User: How can a nanobody grip a largely helical site where greasy leucines lie among serines, a glutamine and a charged glutamate? The target is a TonB-dependent receptor plug domain-containing protein from Bacillus, possibly just one domain of it.

Target: MIESLILVEGQNISTEALRSMSLGNAKQLVIGVTTSAKGVILQVNATSSSYLGSALLEISQVPGVTNVLTLKLENTQ

Starting nanobody: QLQLVESGGGLVQAGGSMRLSCAASRNIVNYAVGWHRQAPGKQRELVAKIVGTLKDYADSVKGRFTISRDNTKNTVYLQMNSLKVEDTAVYYCAAIDTYTGILYWGQGTQVTVSS

Expert: It has to cover the hydrocarbon while leaving polar groups with a partner or access to water. All structures and binding outcomes here are computer predictions, not measurements. Mutations are always in the binder, and numbering runs sequentially along each chain, without an antibody scheme.

User: The binder's V33, in CDR1, only grazes target L57. How does V33A stack up against the starting design?

Expert: Roughly level in predicted binding. Alanine keeps the same marginal contact, suggesting that valine's extra methyl groups add little.

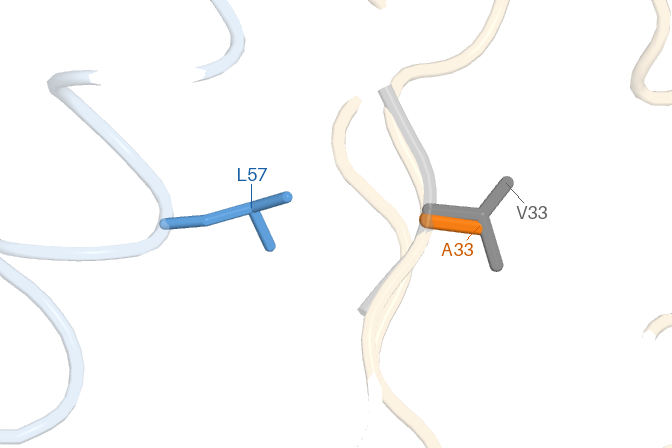
V33A beside target L57, with the old side chain gray, the new one orange and target residues blue. Throughout, dashed lines are the polar contacts of just the one model drawn; only those that persist from model to model count as bonds in the text.

User: Is V33F, with an aromatic ring at that same position, predicted to be the better binder?

Expert: No, it is predicted to be comparable. Phenylalanine still only brushes target L57. As with alanine, binder H36 picks up a contact with target Q61, to no evident benefit.

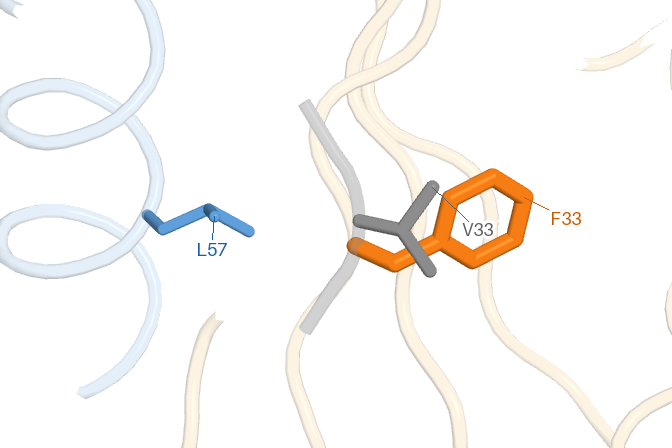
V33F shown with target L57.

User: G101, in CDR3, skims target V68, L69 and T70. If we introduce G101H, should we expect improvement?

Expert: No, expect no meaningful change. Histidine rests against target L52, L56 and L73, while binder H36 loses its hydrogen bond to target S60. The gain and loss may cancel, or the polar ring may earn little among leucines.

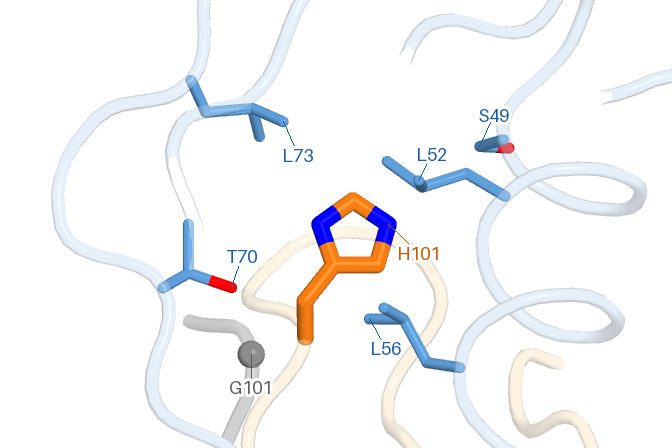
G101H among target S49, L52, L56, T70 and L73.

User: A32, in CDR1, sits against target G53 and L57. Is A32Q bad news for binding?

Expert: Yes, the prediction is far worse. The candidate has no reliable bound arrangement, so its contacts are unknown. Alanine facing a helix glycine allows a close approach, which probably leaves no room for glutamine.

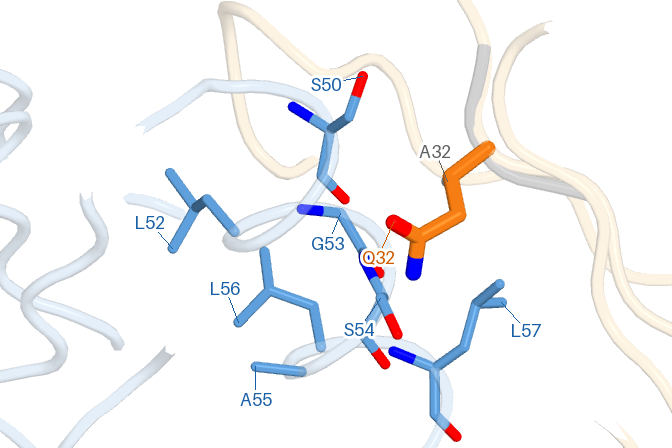
A32Q laid onto the earlier design's pose, near target G53, S54 and L57.

User: Nearby, binder G34 lightly touches target L57. How does G34I compare with the running best?

Expert: Far behind it in predicted binding, with no trustworthy placement on the target. A branched side chain may crowd the interface or disturb the nanobody's own fold.

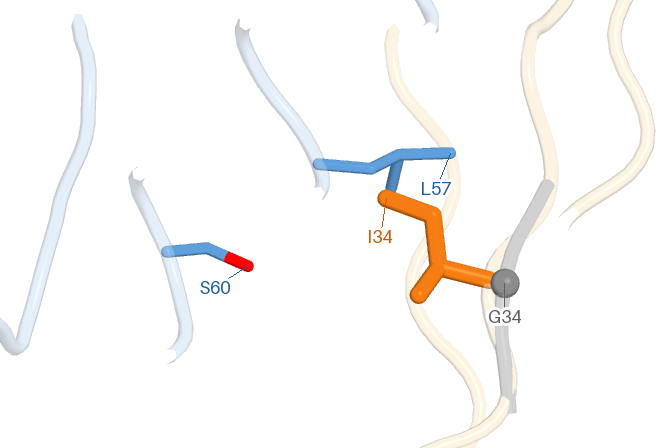
G34I superimposed on the earlier pose, with target L57 and S60.

User: I102, in CDR3, leans on target L69. Is I102V predicted to bind better?

Expert: No, about equally. The shorter valine only grazes target V68 and L69, so isoleucine's closer contact seems dispensable.

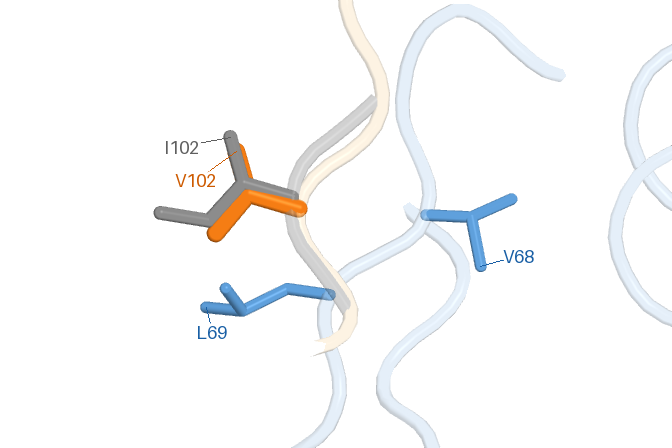
I102V beside target V68 and L69.

User: I96, also in CDR3, lies against target L56 and L57. Should we expect a gain from I96L?

Expert: No, expect much the same binding. Leucine keeps the packing with target L56 but not L57, and binder H36 loses its hydrogen bond to target S60. Those losses apparently cost little. The starting design remains the running best.

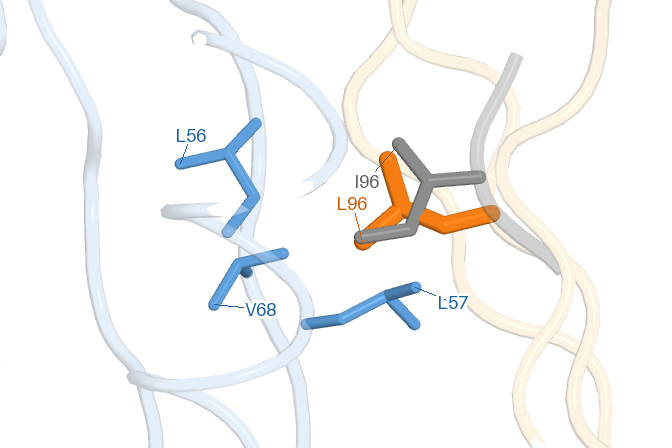
I96L with target L56, L57 and V68.

User: L103, in CDR3, contacts N67 and V68 on a target strand. Is L103M bad news?

Expert: No, it's good news: predicted binding improves, and this candidate becomes the running best. Methionine lies instead against L57 and S60 on the target helix. Binder I96 gains contact with target G53, although binder A32 loses its packing with target L57 and binder H36 its hydrogen bond to target S60. The flexible, unbranched chain may let CDR3 settle more comfortably on the helix.

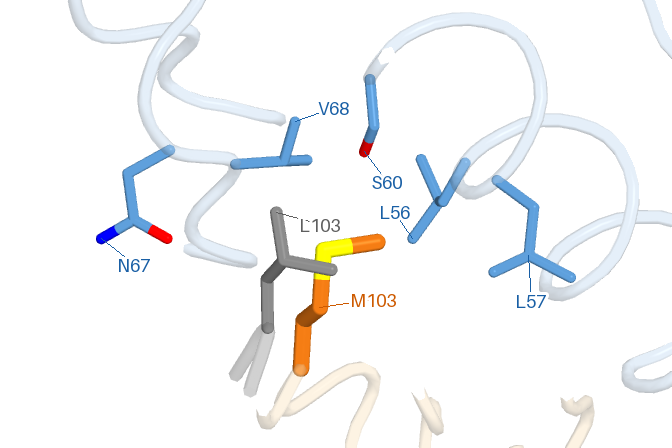
L103M amid target L56, L57, S60, N67 and V68.

User: With L103M carried forward, the backbone of binder G101 hydrogen-bonds to target T70. How does G101M stack up against the running best?

Expert: Far ahead of it in predicted binding, so G101M is kept too. The backbone bond survives, and methionine reaches target S49, L52, L56, T70 and L73. It probably buries a leucine-rich patch that glycine leaves uncovered. Histidine reaches the same leucines without benefit, which fits a preference for nonpolar side chains, though that candidate also lacks L103M.

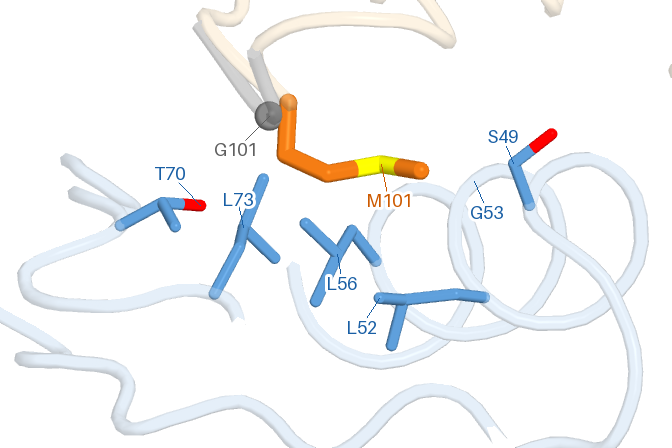
G101M with target S49, L52, L56, T70 and L73.

User: K49, in CDR2, makes a hydrogen bond to target S54 and a salt bridge to target E58. Is K49Y predicted to be the better binder?

Expert: No, it is predicted to be far worse, and no dependable complex emerges. Tyrosine cannot supply the positive charge that pairs with the glutamate, and its rigid ring may also fit poorly.

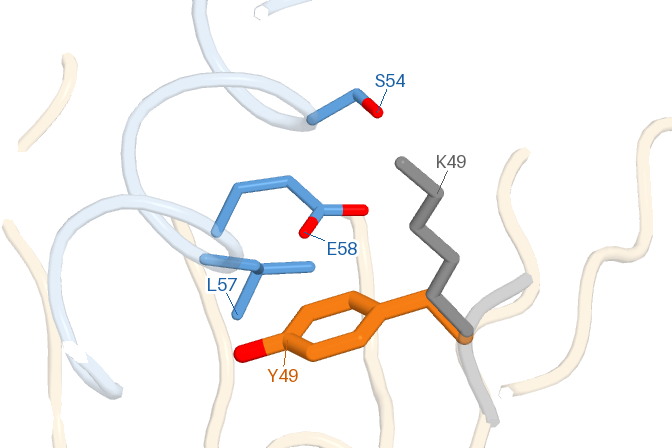
K49Y laid onto the earlier pose, beside target S54, L57 and E58.

User: Binder M101 now covers target S49, L52, L56, T70 and L73. If we introduce M101V, should the binder improve?

Expert: No, expect a steep decline. Valine retains target L52, T70 and L73, along with the backbone bond, but gives up S49 and L56. Binder R44 also loses its hydrogen bond to the backbone of target V65. Valine may be too short, or branch too near the backbone, to fill this patch well.

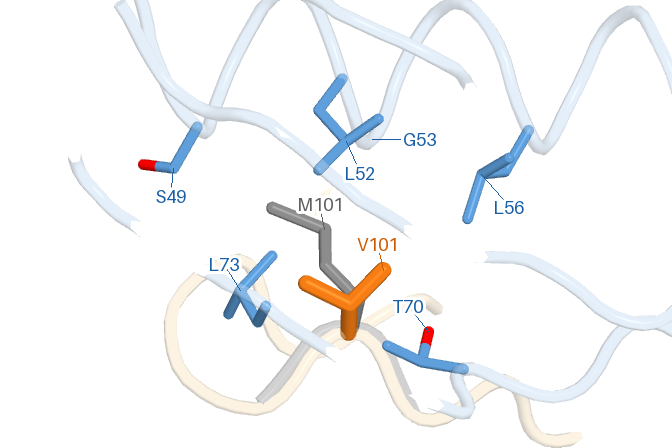
M101V among target S49, L52, L56, T70 and L73.

User: Binder V33 still just brushes target L57. Is V33T bad news for binding?

Expert: No, the prediction is neither good nor bad. Threonine makes the same glancing contact. With small, aromatic and polar replacements all tolerated, this side chain appears to contribute little to the interface.

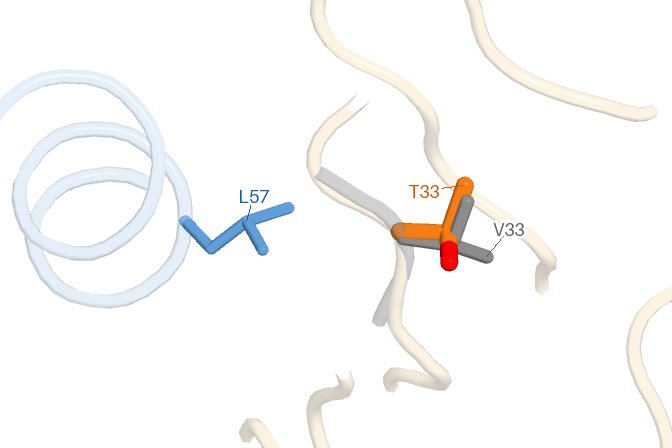
V33T next to target L57.

User: Binder I96 currently meets target G53, L56 and L57. Where does I96V stand against the running best?

Expert: Ahead of it in predicted binding, so I96V joins L103M and G101M. Valine touches the same target residues, and the contacts therefore don't explain the gain. Since leucine brings no benefit in the starting design, one possibility is that a slightly smaller side chain fits more easily against the helix.

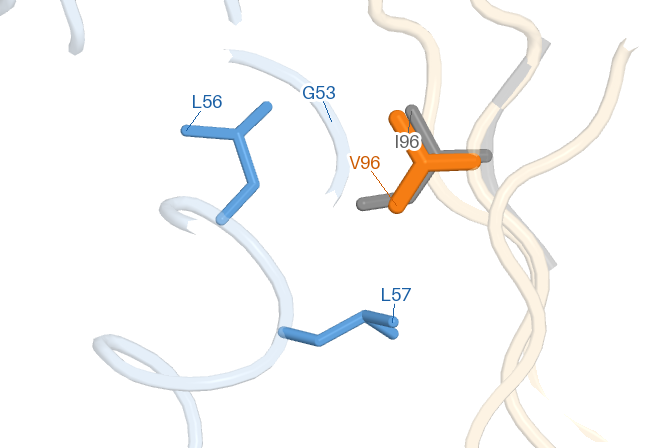
I96V facing target G53, L56 and L57.

User: Binder K49 still bonds with target S54 and E58. Is K49N predicted to bind better?

Expert: No, much worse. Asparagine makes neither bond and only skims target S54 and L57. Packing is also lost between binder H36 and target S60, and between binder L46 and target Q61. Polarity alone seems insufficient without lysine's reach and charge.

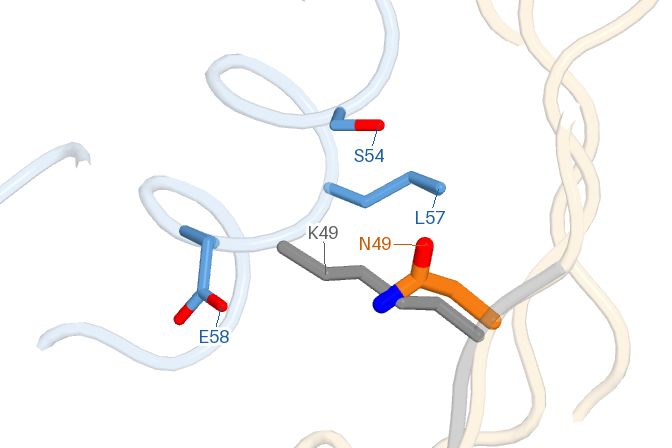
K49N with target S54, L57 and E58.

User: Y99, in CDR3, has only a faint contact with target L73. Should we expect Y99D to help?

Expert: No, expect no real change. Aspartate scarcely reaches that leucine either. Trading a ring for a negative charge with so little effect suggests a position facing mostly solvent.

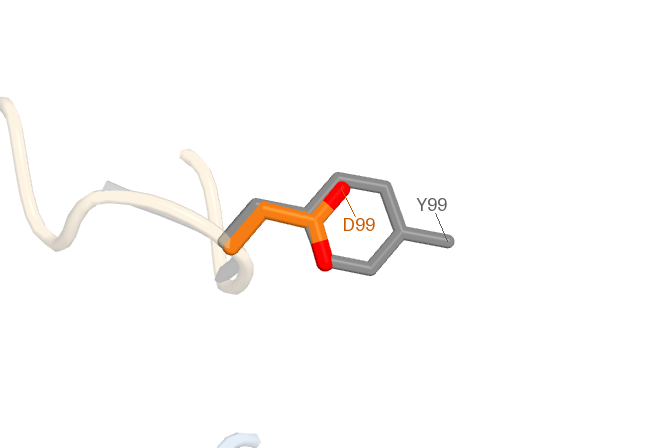
Y99D, with no target residue near enough to be drawn.

User: A94, at the base of CDR3, grazes target L57. Is A94M bad news?

Expert: Yes, predicted binding is worse. Methionine makes only marginal contact with target L57 and S60. The contacts give no clear cause, but the added bulk may crowd neighboring binder residues without covering much target surface.

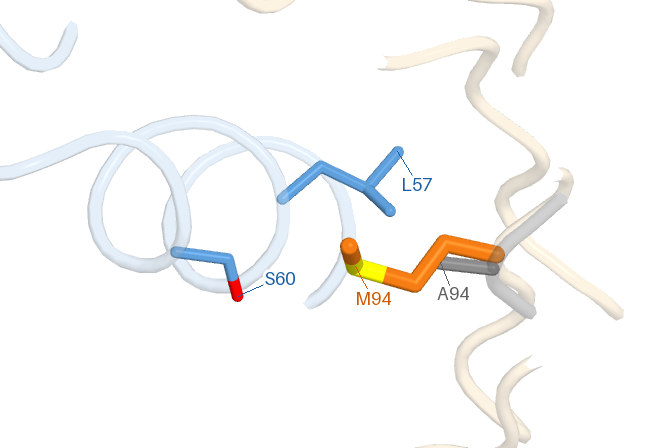
A94M near target L57 and S60.

User: With I96V now present, how does K49Y compare with the running best? It again replaces the lysine paired with target S54 and E58.

Expert: Far behind in the prediction, once more without a credible bound structure. Both tyrosine candidates and the asparagine candidate remove the positive charge, making the lost salt bridge a likely common cause.

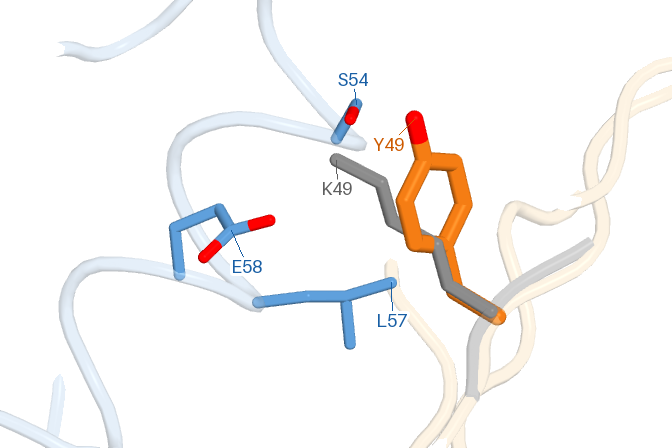
K49Y overlaid on the earlier design's pose, with target S54, L57 and E58.

User: Binder M101 still spans the patch around target L52, L56 and L73. Is M101L predicted to be the better binder?

Expert: No, it is predicted to be comparable, and methionine stays. Leucine contacts target L52, T70 and L73 and keeps the backbone bond. Valine does the same, so losing target S49 and L56 cannot alone explain valine's decline. Leucine's greater volume may fill the patch better. Binder T98 may also compensate, gaining a backbone hydrogen bond to target S49 and contact with target S50.

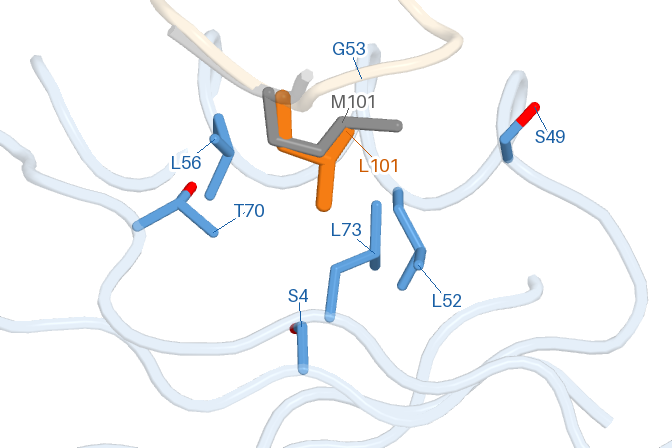
M101L surrounded by target S49, L52, L56, T70 and L73.

User: Binder G34 remains in slight contact with target L57. If we introduce G34E, should we expect improvement?

Expert: No, expect a large decline, with no reliable binding geometry. Charged glutamate and greasy isoleucine fare similarly, which points to a lack of space or a need for glycine's backbone freedom.

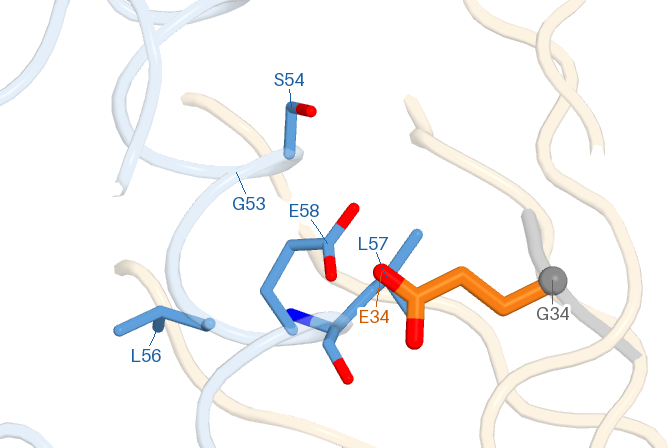
G34E placed on the earlier pose, near target G53, S54, L56, L57 and E58.

User: Which candidate is best overall?

Expert: The one combining I96V, G101M and L103M, all in CDR3. It is predicted to bind far better than the start, and its interface is modelled with confidence.

Final nanobody: QLQLVESGGGLVQAGGSMRLSCAASRNIVNYAVGWHRQAPGKQRELVAKIVGTLKDYADSVKGRFTISRDNTKNTVYLQMNSLKVEDTAVYYCAAVDTYTMIMYWGQGTQVTVSS

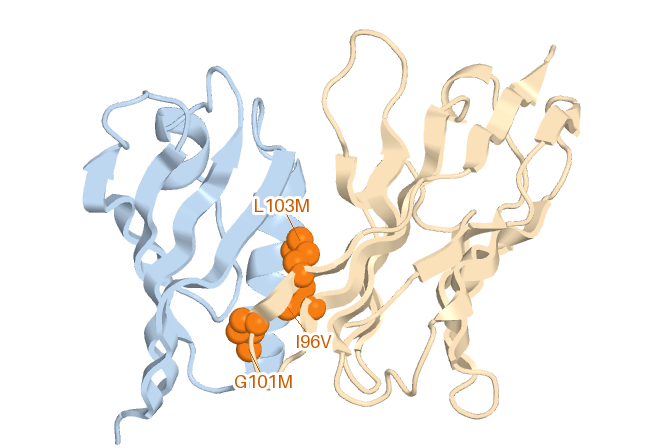
The whole final complex, with the target pale blue, the binder pale orange and the side chains at I96V, G101M and L103M as orange spheres.

User: What does this target want from a binder?

Expert: The predictions favor well-fitted nonpolar side chains over the target's leucines, with a charge pair alongside. Binder position 101 does best with methionine or leucine against target L52 and L73, its backbone bonded to target T70. Valine at binder position 96 and methionine at 103 cover target L56 and L57 in the final model. At binder position 49, the predictions favor keeping lysine to meet target S54 and E58.

The framework also contributes modelled contacts, though no candidate tests them directly. Binder H36, R44 and L46 make hydrogen bonds along the target stretch from L57 to V65, while binder Q43 and W105 rest on target P63 and S60 respectively.

In the binder, the predictions argue against enlarging A32, G34 or A94, replacing K49 with a neutral residue, or shrinking M101 to valine. Positions 33, 99 and 102 tolerate the mutations tried but gain nothing. Added bulk is favored where it can cover open hydrophobic surface, and small residues where the binder already lies close to the target helix.